# Fitting a two-helix minibinder to a GIY-YIG domain

A phenylalanine stands out at this site, the lone aromatic residue in a surface of aliphatic strand residues and mostly polar loops and helices. The target it belongs to is a putative SegE-like GIY-YIG endonuclease domain protein from Caudoviricetes.

Target sequence: MWLYQNKEIKELTDMPESTFGFIYEVTHLPTGRKYLGRKQLISVTKKALGKKELALITDKRASKKKTVIKETDWKTYYGSHPEIKQQIKDKKHLEFTREILMFVPTKKQLTYFEDKYLYMKGVIEPDSIYYNDNISGRFFKKDFYDKTA

Starting binder sequence: SLEELIAELIRLIEMAARNAKSVIEQEEKNKGDDSDSAKLILKTKLYHQEAFNKKIAEVIAAIQ

Predicted starting complex, target first:
């Protein structure tokens, strides 16, 4: 289950209005290791129109694609880290807790606050307890170890 | 309990009203902004509005 300030979040209506996504922290209880990430509530994709839909278009300037909006898998999501994914595939859900740290109203804020938390927690620094191995694909755990020592 | 259902209904109505105001404000902002980001923000708010309206109806049915 997802927890926010000790309250269970079960559905979109348990979140603030206009929430776009949230910043979260997953804890592996046996080891104390943590994963910090972000999750969107809504997936927006563009799909090609089918022949039937194309036949209804009378304006040659009209888009040949439609926007598809779906709720994401946030209810069952445990993060993107391969080690965590494998343990969830192995039915080890009870070994993990999932905490929402904050809700955000936009994609830009989702990116900004994820990075802010990653820096604040020092996730790529030596002795970090975090599964995370990079920040923004620019700074990596391996960049903080002395290769010449 | 009935008290818990009534409290939940009040909460949902307040959230739905704030979201509806936010939709109107975002529609006004989007008149001058045709970006994909502005469109995504509006679509997210509209999706929340549908969720609040549906949940309100469910809670009303549970009270009756």

Nothing here is measured: the structures are computed, and the effect of each change is inferred from how a predictive model rates the interface.

The phenylalanine is target F20. In the starting design, helix 2 of the 64-residue binder lays L40 and T44 against it, and continues with Y47, H48, F52 and K55 toward target L12, T13 and E11. Binder helix 1 runs along the target stretch from T13 to S18. Each round alters the running best, initially this starting design, and is compared with it. Changes always refer to binder residues.

## Round 1: R18->E + L40->D

The binder bearing R18->E + L40->D is predicted to stick to the target worse than the running best. Binder R18 in helix 1 makes a salt bridge with target E17, while L40 in helix 2 rests on target F20 and V44. The variant has no reliable placement. Plausibly, one change sets acid against acid and the other pushes a charge onto a hydrophobic surface.

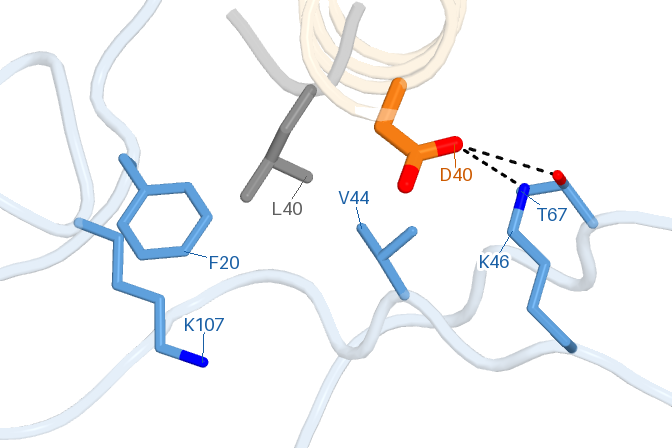
Binder L40->D near target F20 and V44, with the old side chain gray, the new one orange and target residues blue. The close-ups each come from a single predicted structure, whose polar contacts are dashed; the text counts only contacts that most of the models share.

## Round 2: L12->Y + L40->R

With L12->Y + L40->R in place, the target is predicted to be engaged far worse than by the running best. Binder L12 in helix 1 sits against target T13, and L40 covers target F20 and V44. Again the model cannot settle on an arrangement. Tyrosine may be too bulky, and arginine may suit neither the hydrophobic patch nor nearby target K107.

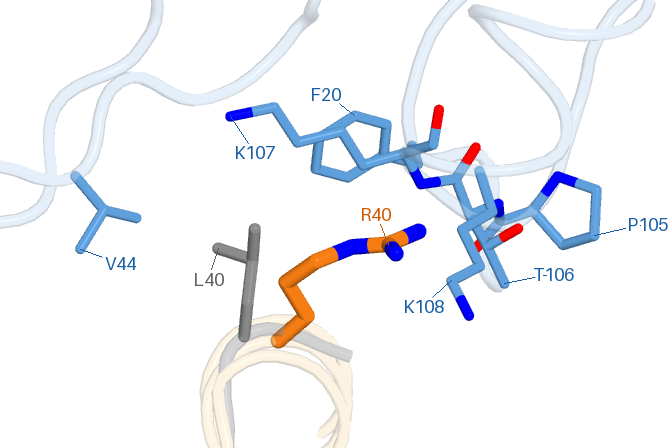
L40->R laid onto the earlier design's pose, near target F20, V44 and K107.

## Round 3: H48->N + A51->I

On this prediction, H48->N + A51->I would make binding much weaker. In helix 2, binder H48 lies against target L12, S18 and T19 and hydrogen-bonds to the T19 backbone, whereas A51 only grazes target T13. The new complex is too uncertain to read. Asparagine can hydrogen-bond but lacks histidine's ring for packing, and isoleucine might crowd its neighbors.

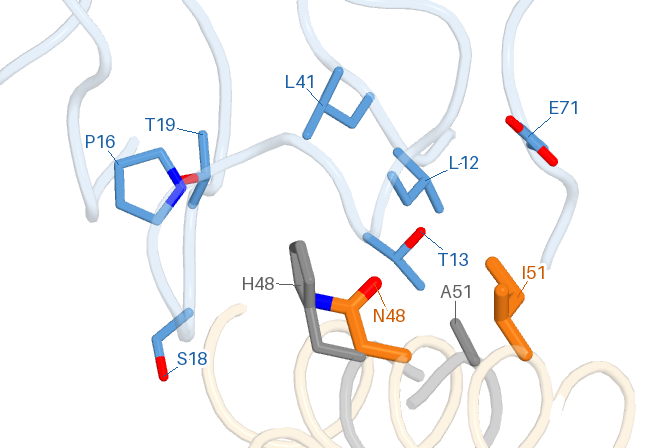
H48->N + A51->I beside target L12, T13, S18 and T19.

## Round 4: R11->L + S22->W + L40->D

If you make R11->L + S22->W + L40->D in this binder, predicted binding goes down sharply, and no dependable complex emerges. In helix 1, binder R11 hydrogen-bonds to the backbone of target T13, which a leucine side chain cannot do. S22 just brushes target S18, and tryptophan needs much more room. Aspartate again replaces the leucine over target F20, so all three are suspects.

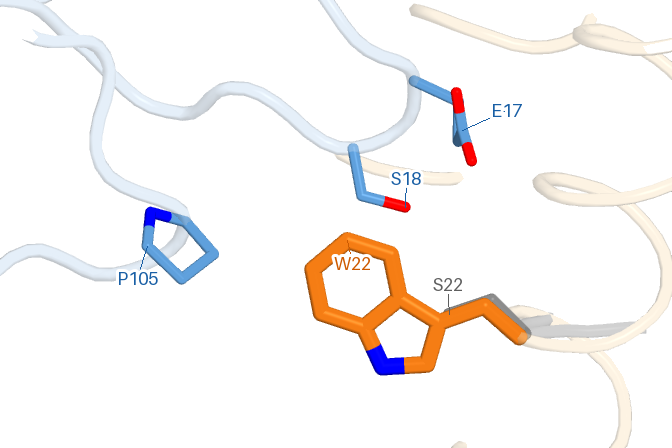
S22->W laid onto the earlier design's pose, near target E17, S18 and P105.

## Round 5: L12->K + T44->N + K55->T

The binder bearing L12->K + T44->N + K55->T is expected to stick far worse than the running best. Binder L12 touches target T13, T44 fits against target F20 and I42, and K55, late in helix 2, pairs with target E11. The variant's position is unresolved. Two packing residues become more polar and a salt bridge loses its positive half, any of which could matter.

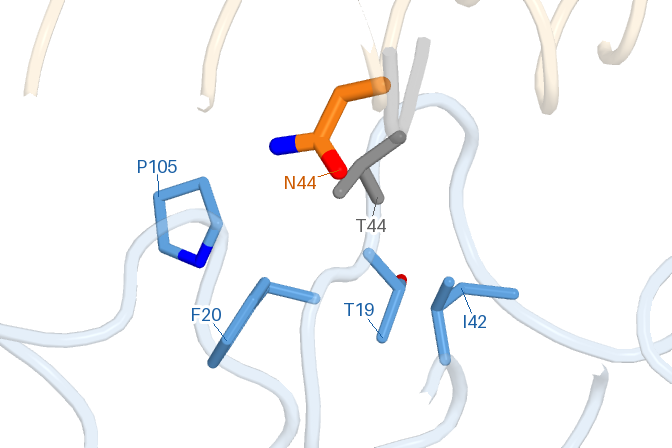
T44->N laid onto the earlier design's pose, beside target F20 and I42.

## Round 6: L12->S + N19->I + L40->F

With L12->S + N19->I + L40->F in place, modelled engagement is far worse than for the running best, with no trustworthy docking. Binder N19 in helix 1 hydrogen-bonds to target S18, including its backbone, and isoleucine has no polar group to take over. Serine offers target T13 less surface than leucine does. Phenylalanine keeps position 40 hydrophobic, but its rigid ring may fit differently against target F20.

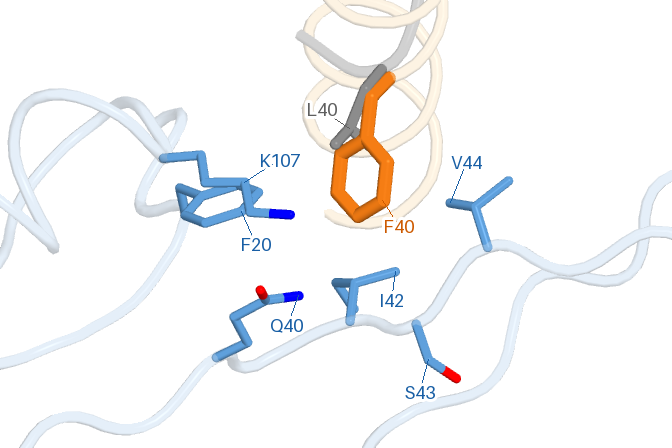
L40->F among target F20, I42 and V44.

## Round 7: R11->H + N19->R

On this prediction, R11->H + N19->R would make binding about the same. Binder H11 does not keep arginine's bond to target T13, and R19 lies against target E17 without asparagine's bonds to target S18. Binder L12, M15 and R18 also lose packing, while S22 gains a hydrogen bond to target E17. The contacts do not explain why so much loss costs so little. The running best is unchanged.

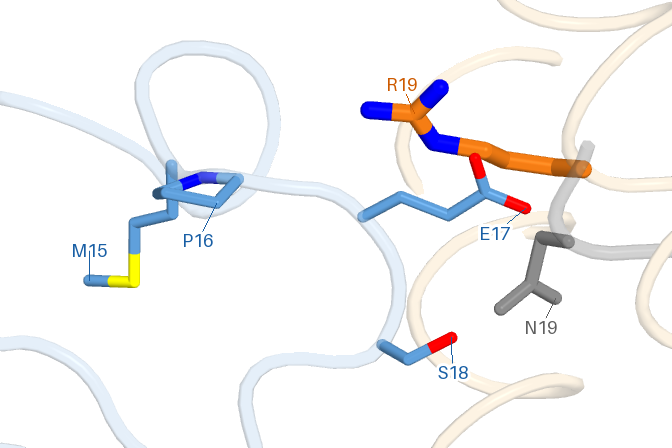
N19->R beside target P16, E17 and S18.

## Round 8: K43->E

If you make K43->E in this binder, predicted binding goes up. This helix 2 position leans on target I69 both before and after, so the contacts do not account for the gain. One possibility is that removing a positive charge helps against a lysine-rich target. E43 is carried forward in the new running best.

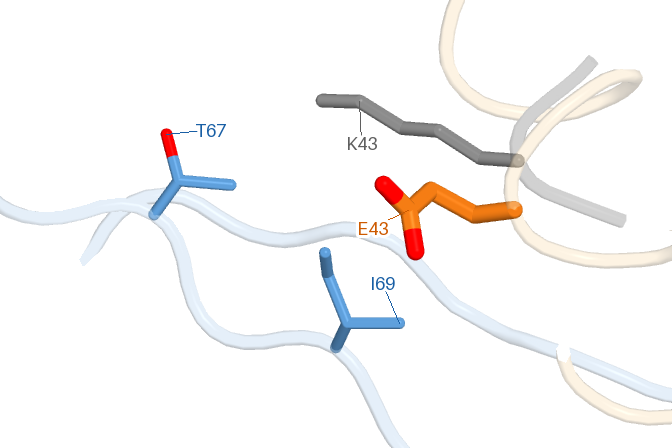
K43->E next to target T67 and I69.

## Round 9: K45->S

The binder bearing K45->S is predicted to stick worse than the running best. In helix 2, binder K45 packs against target S18, and serine trades that packing for a hydrogen bond. Elsewhere, binder Y47 comes away from target I69 and binder F52 from target E17. The long side chain may help seat the helix in a way that a short hydroxyl cannot.

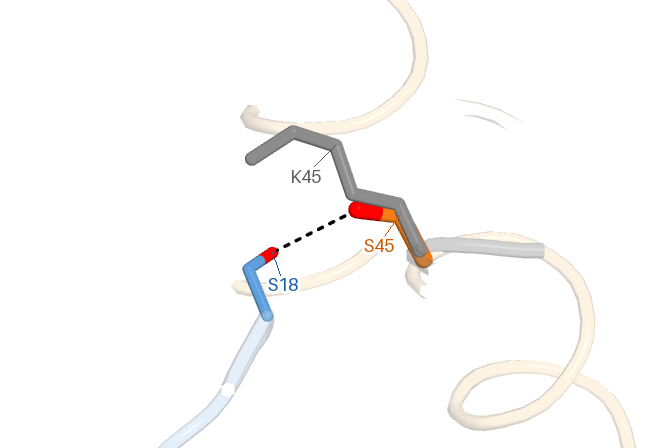
K45->S facing target S18.

## Round 10: M15->V + S22->A

With M15->V + S22->A in place, the target is predicted to be engaged worse than by the running best. Binder position 15 in helix 1 shifts its contact from target P16 to E17. Alanine removes the hydrogen bond that binder S22 now makes to target S18, and binder N19 loses its hold on target E17 and S18. Binder L40 gains target K107 and binder K45 bonds to target S18, but these apparently do not offset a looser helix 1.

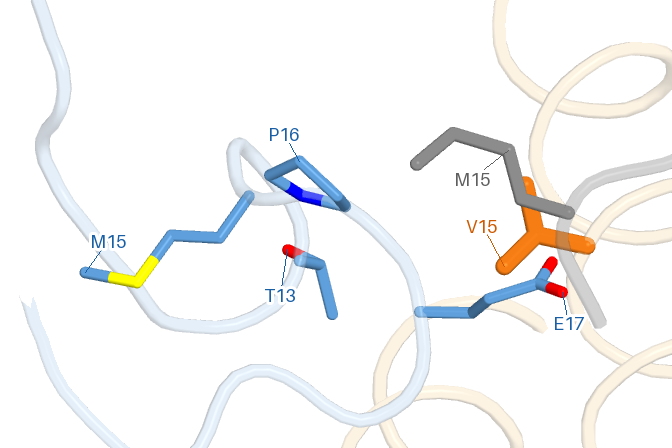
M15->V near target T13, P16 and E17.

## Round 11: S37->E + A51->V

On this prediction, S37->E + A51->V would make binding stronger. Binder S37, early in helix 2, has no lasting contact, but glutamate reaches target K108 and forms a salt bridge. V51 touches target L12, as alanine does in the running best, with more hydrophobic surface to offer.

Binder L40, K45 and Y47 pick up interactions with target K107, S18 and E71 respectively, while binder M15, S22 and I41 each give one up. The salt bridge is an attractive explanation, but the changes arrive together, and both are carried forward.

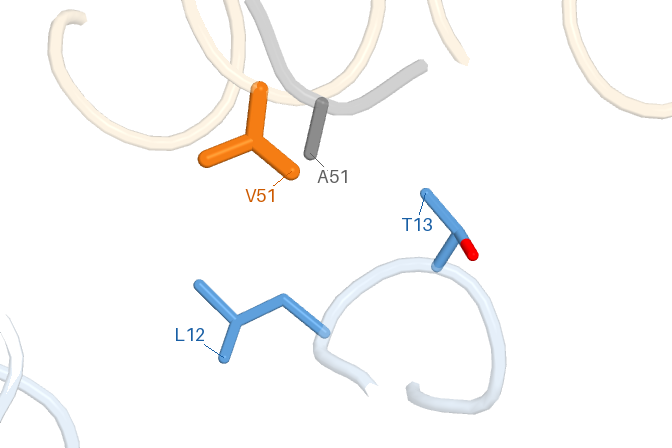
A51->V beside target L12 and T13.

## Round 12: S22->D + I41->V

If you make S22->D + I41->V in this binder, predicted binding goes down steeply. Binder S22 only skims target S18, whereas aspartate brings a negative charge close to target E17. In helix 2, V41 keeps isoleucine's contact with target T106. Repulsion is the more visible explanation, though the smaller valine could also contribute.

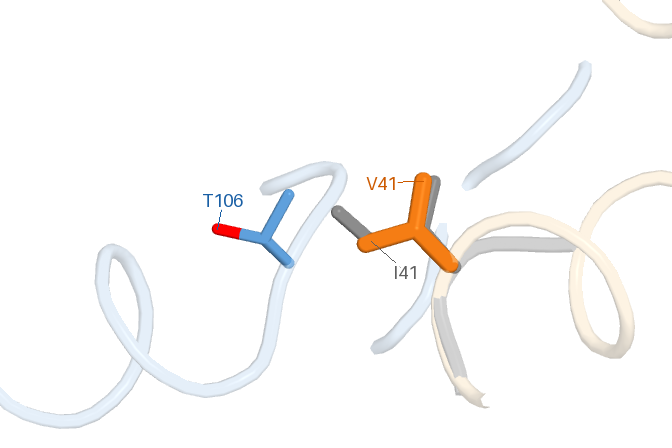
I41->V against target T106.

## Round 13: N19->F + Y47->M

The binder bearing N19->F + Y47->M is expected to stick far worse than the running best. Binder Y47 spans target L12, I42, I69 and E71 and hydrogen-bonds to E71. Methionine keeps I42 and E71 and adds target L41, but loses the rest, including the bond. Binder F19 still touches target E17 yet cannot bond to target S18, and binder R11, L12 and R18 also lose contacts. Both helices appear less well anchored.

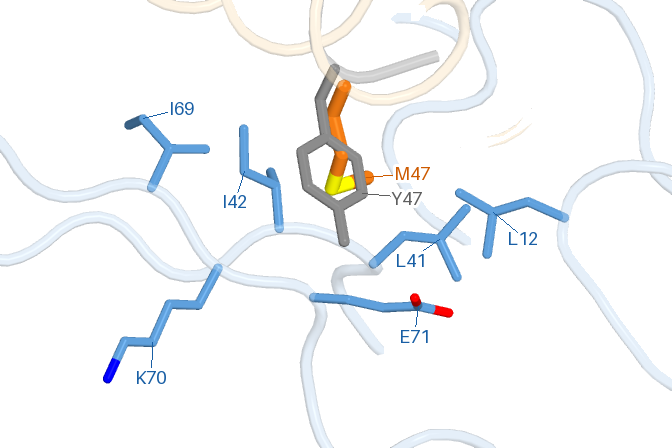
Y47->M among target L12, L41, I42, I69 and E71.

## Round 14: L40->M + Y47->H

With L40->M + Y47->H in place, modelled engagement is far worse than for the running best. Binder M40 stays on target F20 and exchanges target K107 for V44. Binder H47 preserves the hydrogen bond to target E71 but packs only on target I42. Binder K45 loses its bond to target S18, while binder M15, S22 and E37 gain contacts. The bond to E71 may be insufficient without tyrosine's broad coverage, although M40 could share the blame.

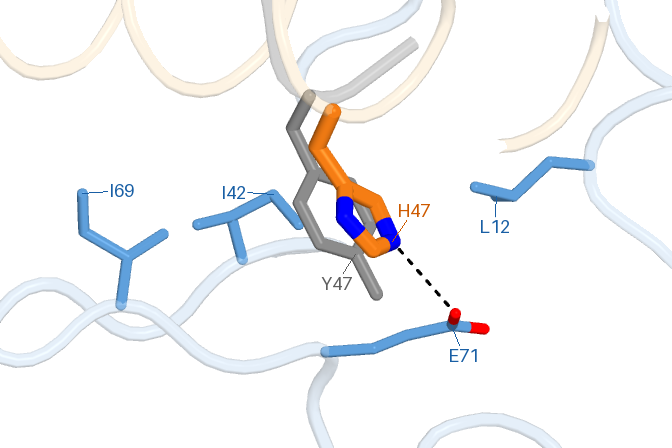
Y47->H among target L12, I42, I69 and E71.

## Round 15: R11->K + R18->Y + F52->N

On this prediction, R11->K + R18->Y + F52->N would make binding much weaker. Binder K11 keeps the charge but not the bond to target T13. Y18 touches target E17 without a salt bridge. In helix 2, F52 covers target T13 and E17, whereas asparagine hardly reaches T13. Binder N19 and T44 lose contacts too, so the cost is probably spread across several positions.

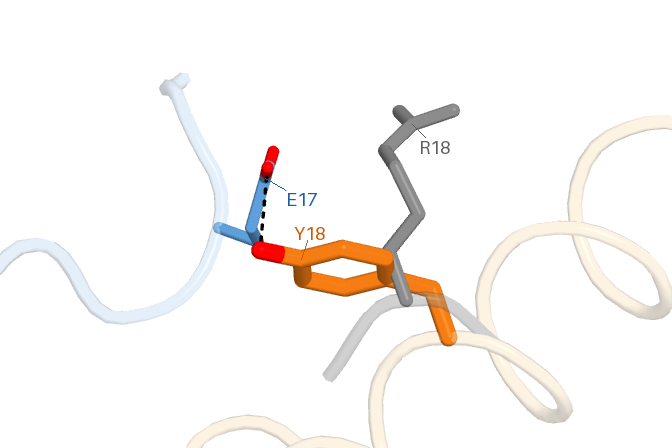
R18->Y beside target E17.

## Round 16: R11->Q + L40->F

If you make R11->Q + L40->F in this binder, predicted binding goes down a long way. Binder R11 bonds to the target T13 backbone and L40 lies against target F20 and K107, but the variant cannot be placed with any certainty. Since round 7 tolerates losing the R11 bond, suspicion leans toward the ring at position 40, though that round uses another background and another replacement.

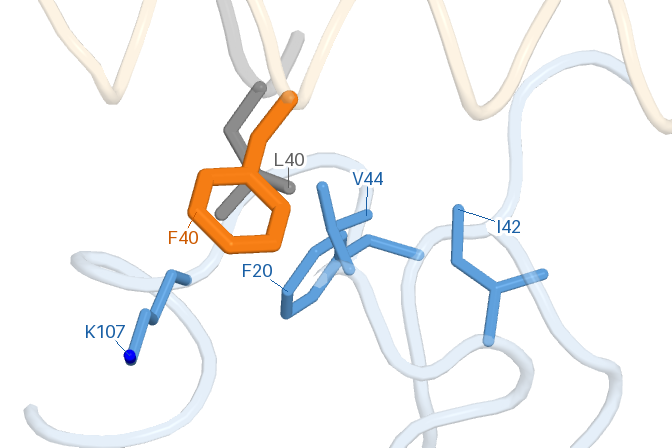
L40->F near target F20, V44 and K107.

## Round 17: T44->L + K45->R

The binder bearing T44->L + K45->R is predicted to stick far worse than the running best. Locally little differs: binder L44 still meets target F20 and I42, and R45 still bonds to target S18. However, binder L40 leaves target K107 and binder Y47 stops packing on target E71, while binder M15 gains target T13. The larger side chains may nudge helix 2 out of place, but the contacts only partly explain so large a drop.

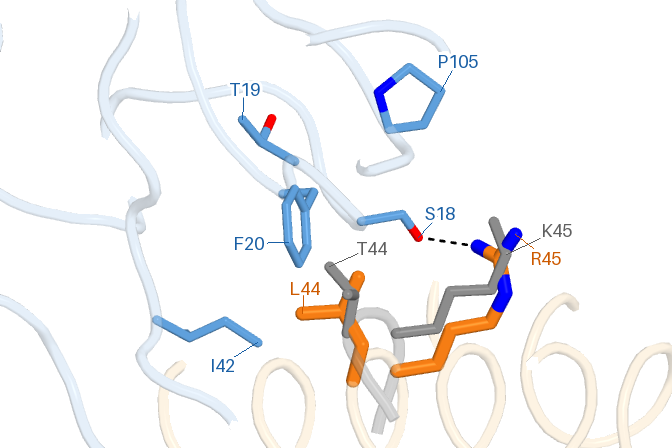
T44->L + K45->R beside target S18, F20 and I42.

## Round 18: E37->M

With E37->M in place, the target is predicted to be engaged far worse than by the running best, and the binding geometry becomes uncertain. Methionine is of similar length to glutamate but cannot form the salt bridge with target K108. This single change suggests that the acid matters in this design. Earlier designs dock with serine here, so methionine may also be a poor fit in itself.

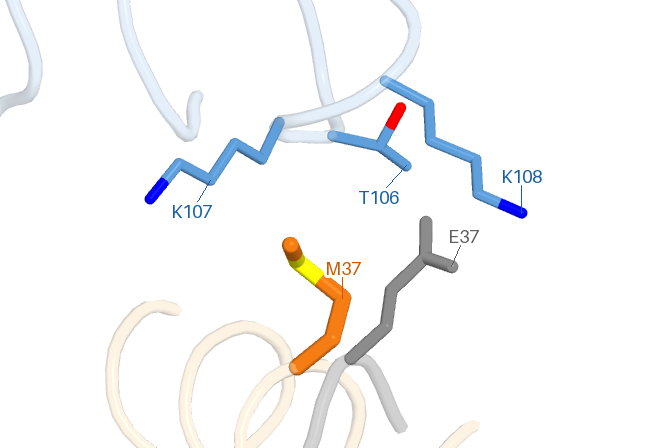
E37->M near target T106, K107 and K108.

## Round 19: M15->K + A38->S + E43->Y

On this prediction, M15->K + A38->S + E43->Y would make binding stronger. Binder M15 makes only glancing contacts, whereas lysine hydrogen-bonds to the backbone of target T13 and M15. Binder Y43 extends glutamate's contact with target I69 to target V44 and T67, as a broad ring can on a strand surface. Position 38 in helix 2 has no persistent contact either way, and binder T44 loses target I42. K15 and Y43 are plausible contributors, but neither is tested alone. All three changes are carried forward.

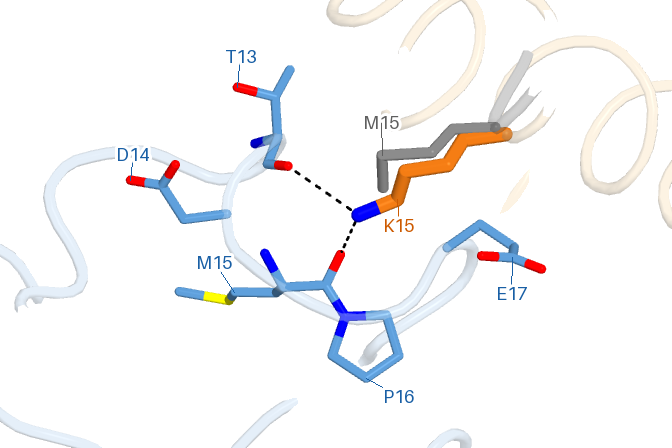
M15->K beside target T13, D14, M15 and P16.

## The resulting design

The round 19 design is the best overall, with a confidently modelled interface and far better predicted binding than the start. It carries M15->K + S37->E + A38->S + K43->Y + A51->V.

Final binder sequence: SLEELIAELIRLIEKAARNAKSVIEQEEKNKGDDSDESKLILYTKLYHQEVFNKKIAEVIAAIQ

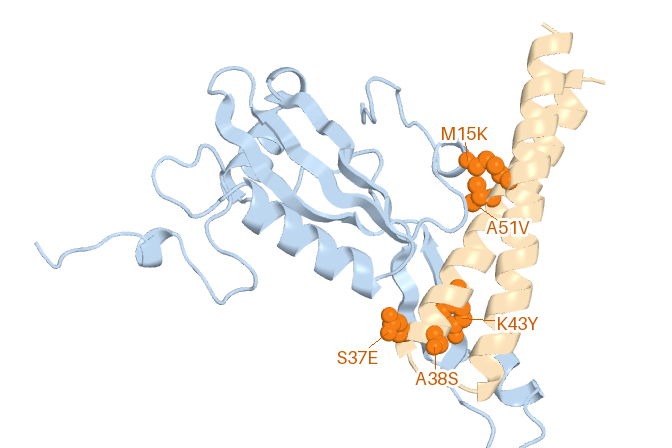
The whole final complex, with the target pale blue, the binder pale orange and side chains that differ from the start as orange spheres.

## What this target wants from a binder

The predictions favor a helix that covers the target's hydrophobic strand residues with well-matched shapes. That means leucine at binder 40 and a compact threonine at 44 over target F20, tyrosine at 43 across target V44, T67 and I69, and tyrosine at 47 to combine broad packing with a bond to target E71. Binder H48, V51 and F52 continue the interface toward target L12, T13 and T19, and a long lysine at 45 is preferred to serine beside target S18.

Around this core, they favor complementary charges: binder E37 for target K108, binder R18 for target E17 and binder K55 for target E11. Along the target stretch from T13 to S18, the best design supplies hydrogen bonds from binder R11, K15 and N19, though 11 and 19 tolerate one joint replacement, and packing from binder L12.

The predictions argue against acids at binder 18 or 22 near target E17, methionine at 37, smaller side chains at 47 or 52, and replacing the leucines at 12 or 40. Most of these preferences come from combined changes, and the evidence from single changes is limited to positions 37, 43 and 45.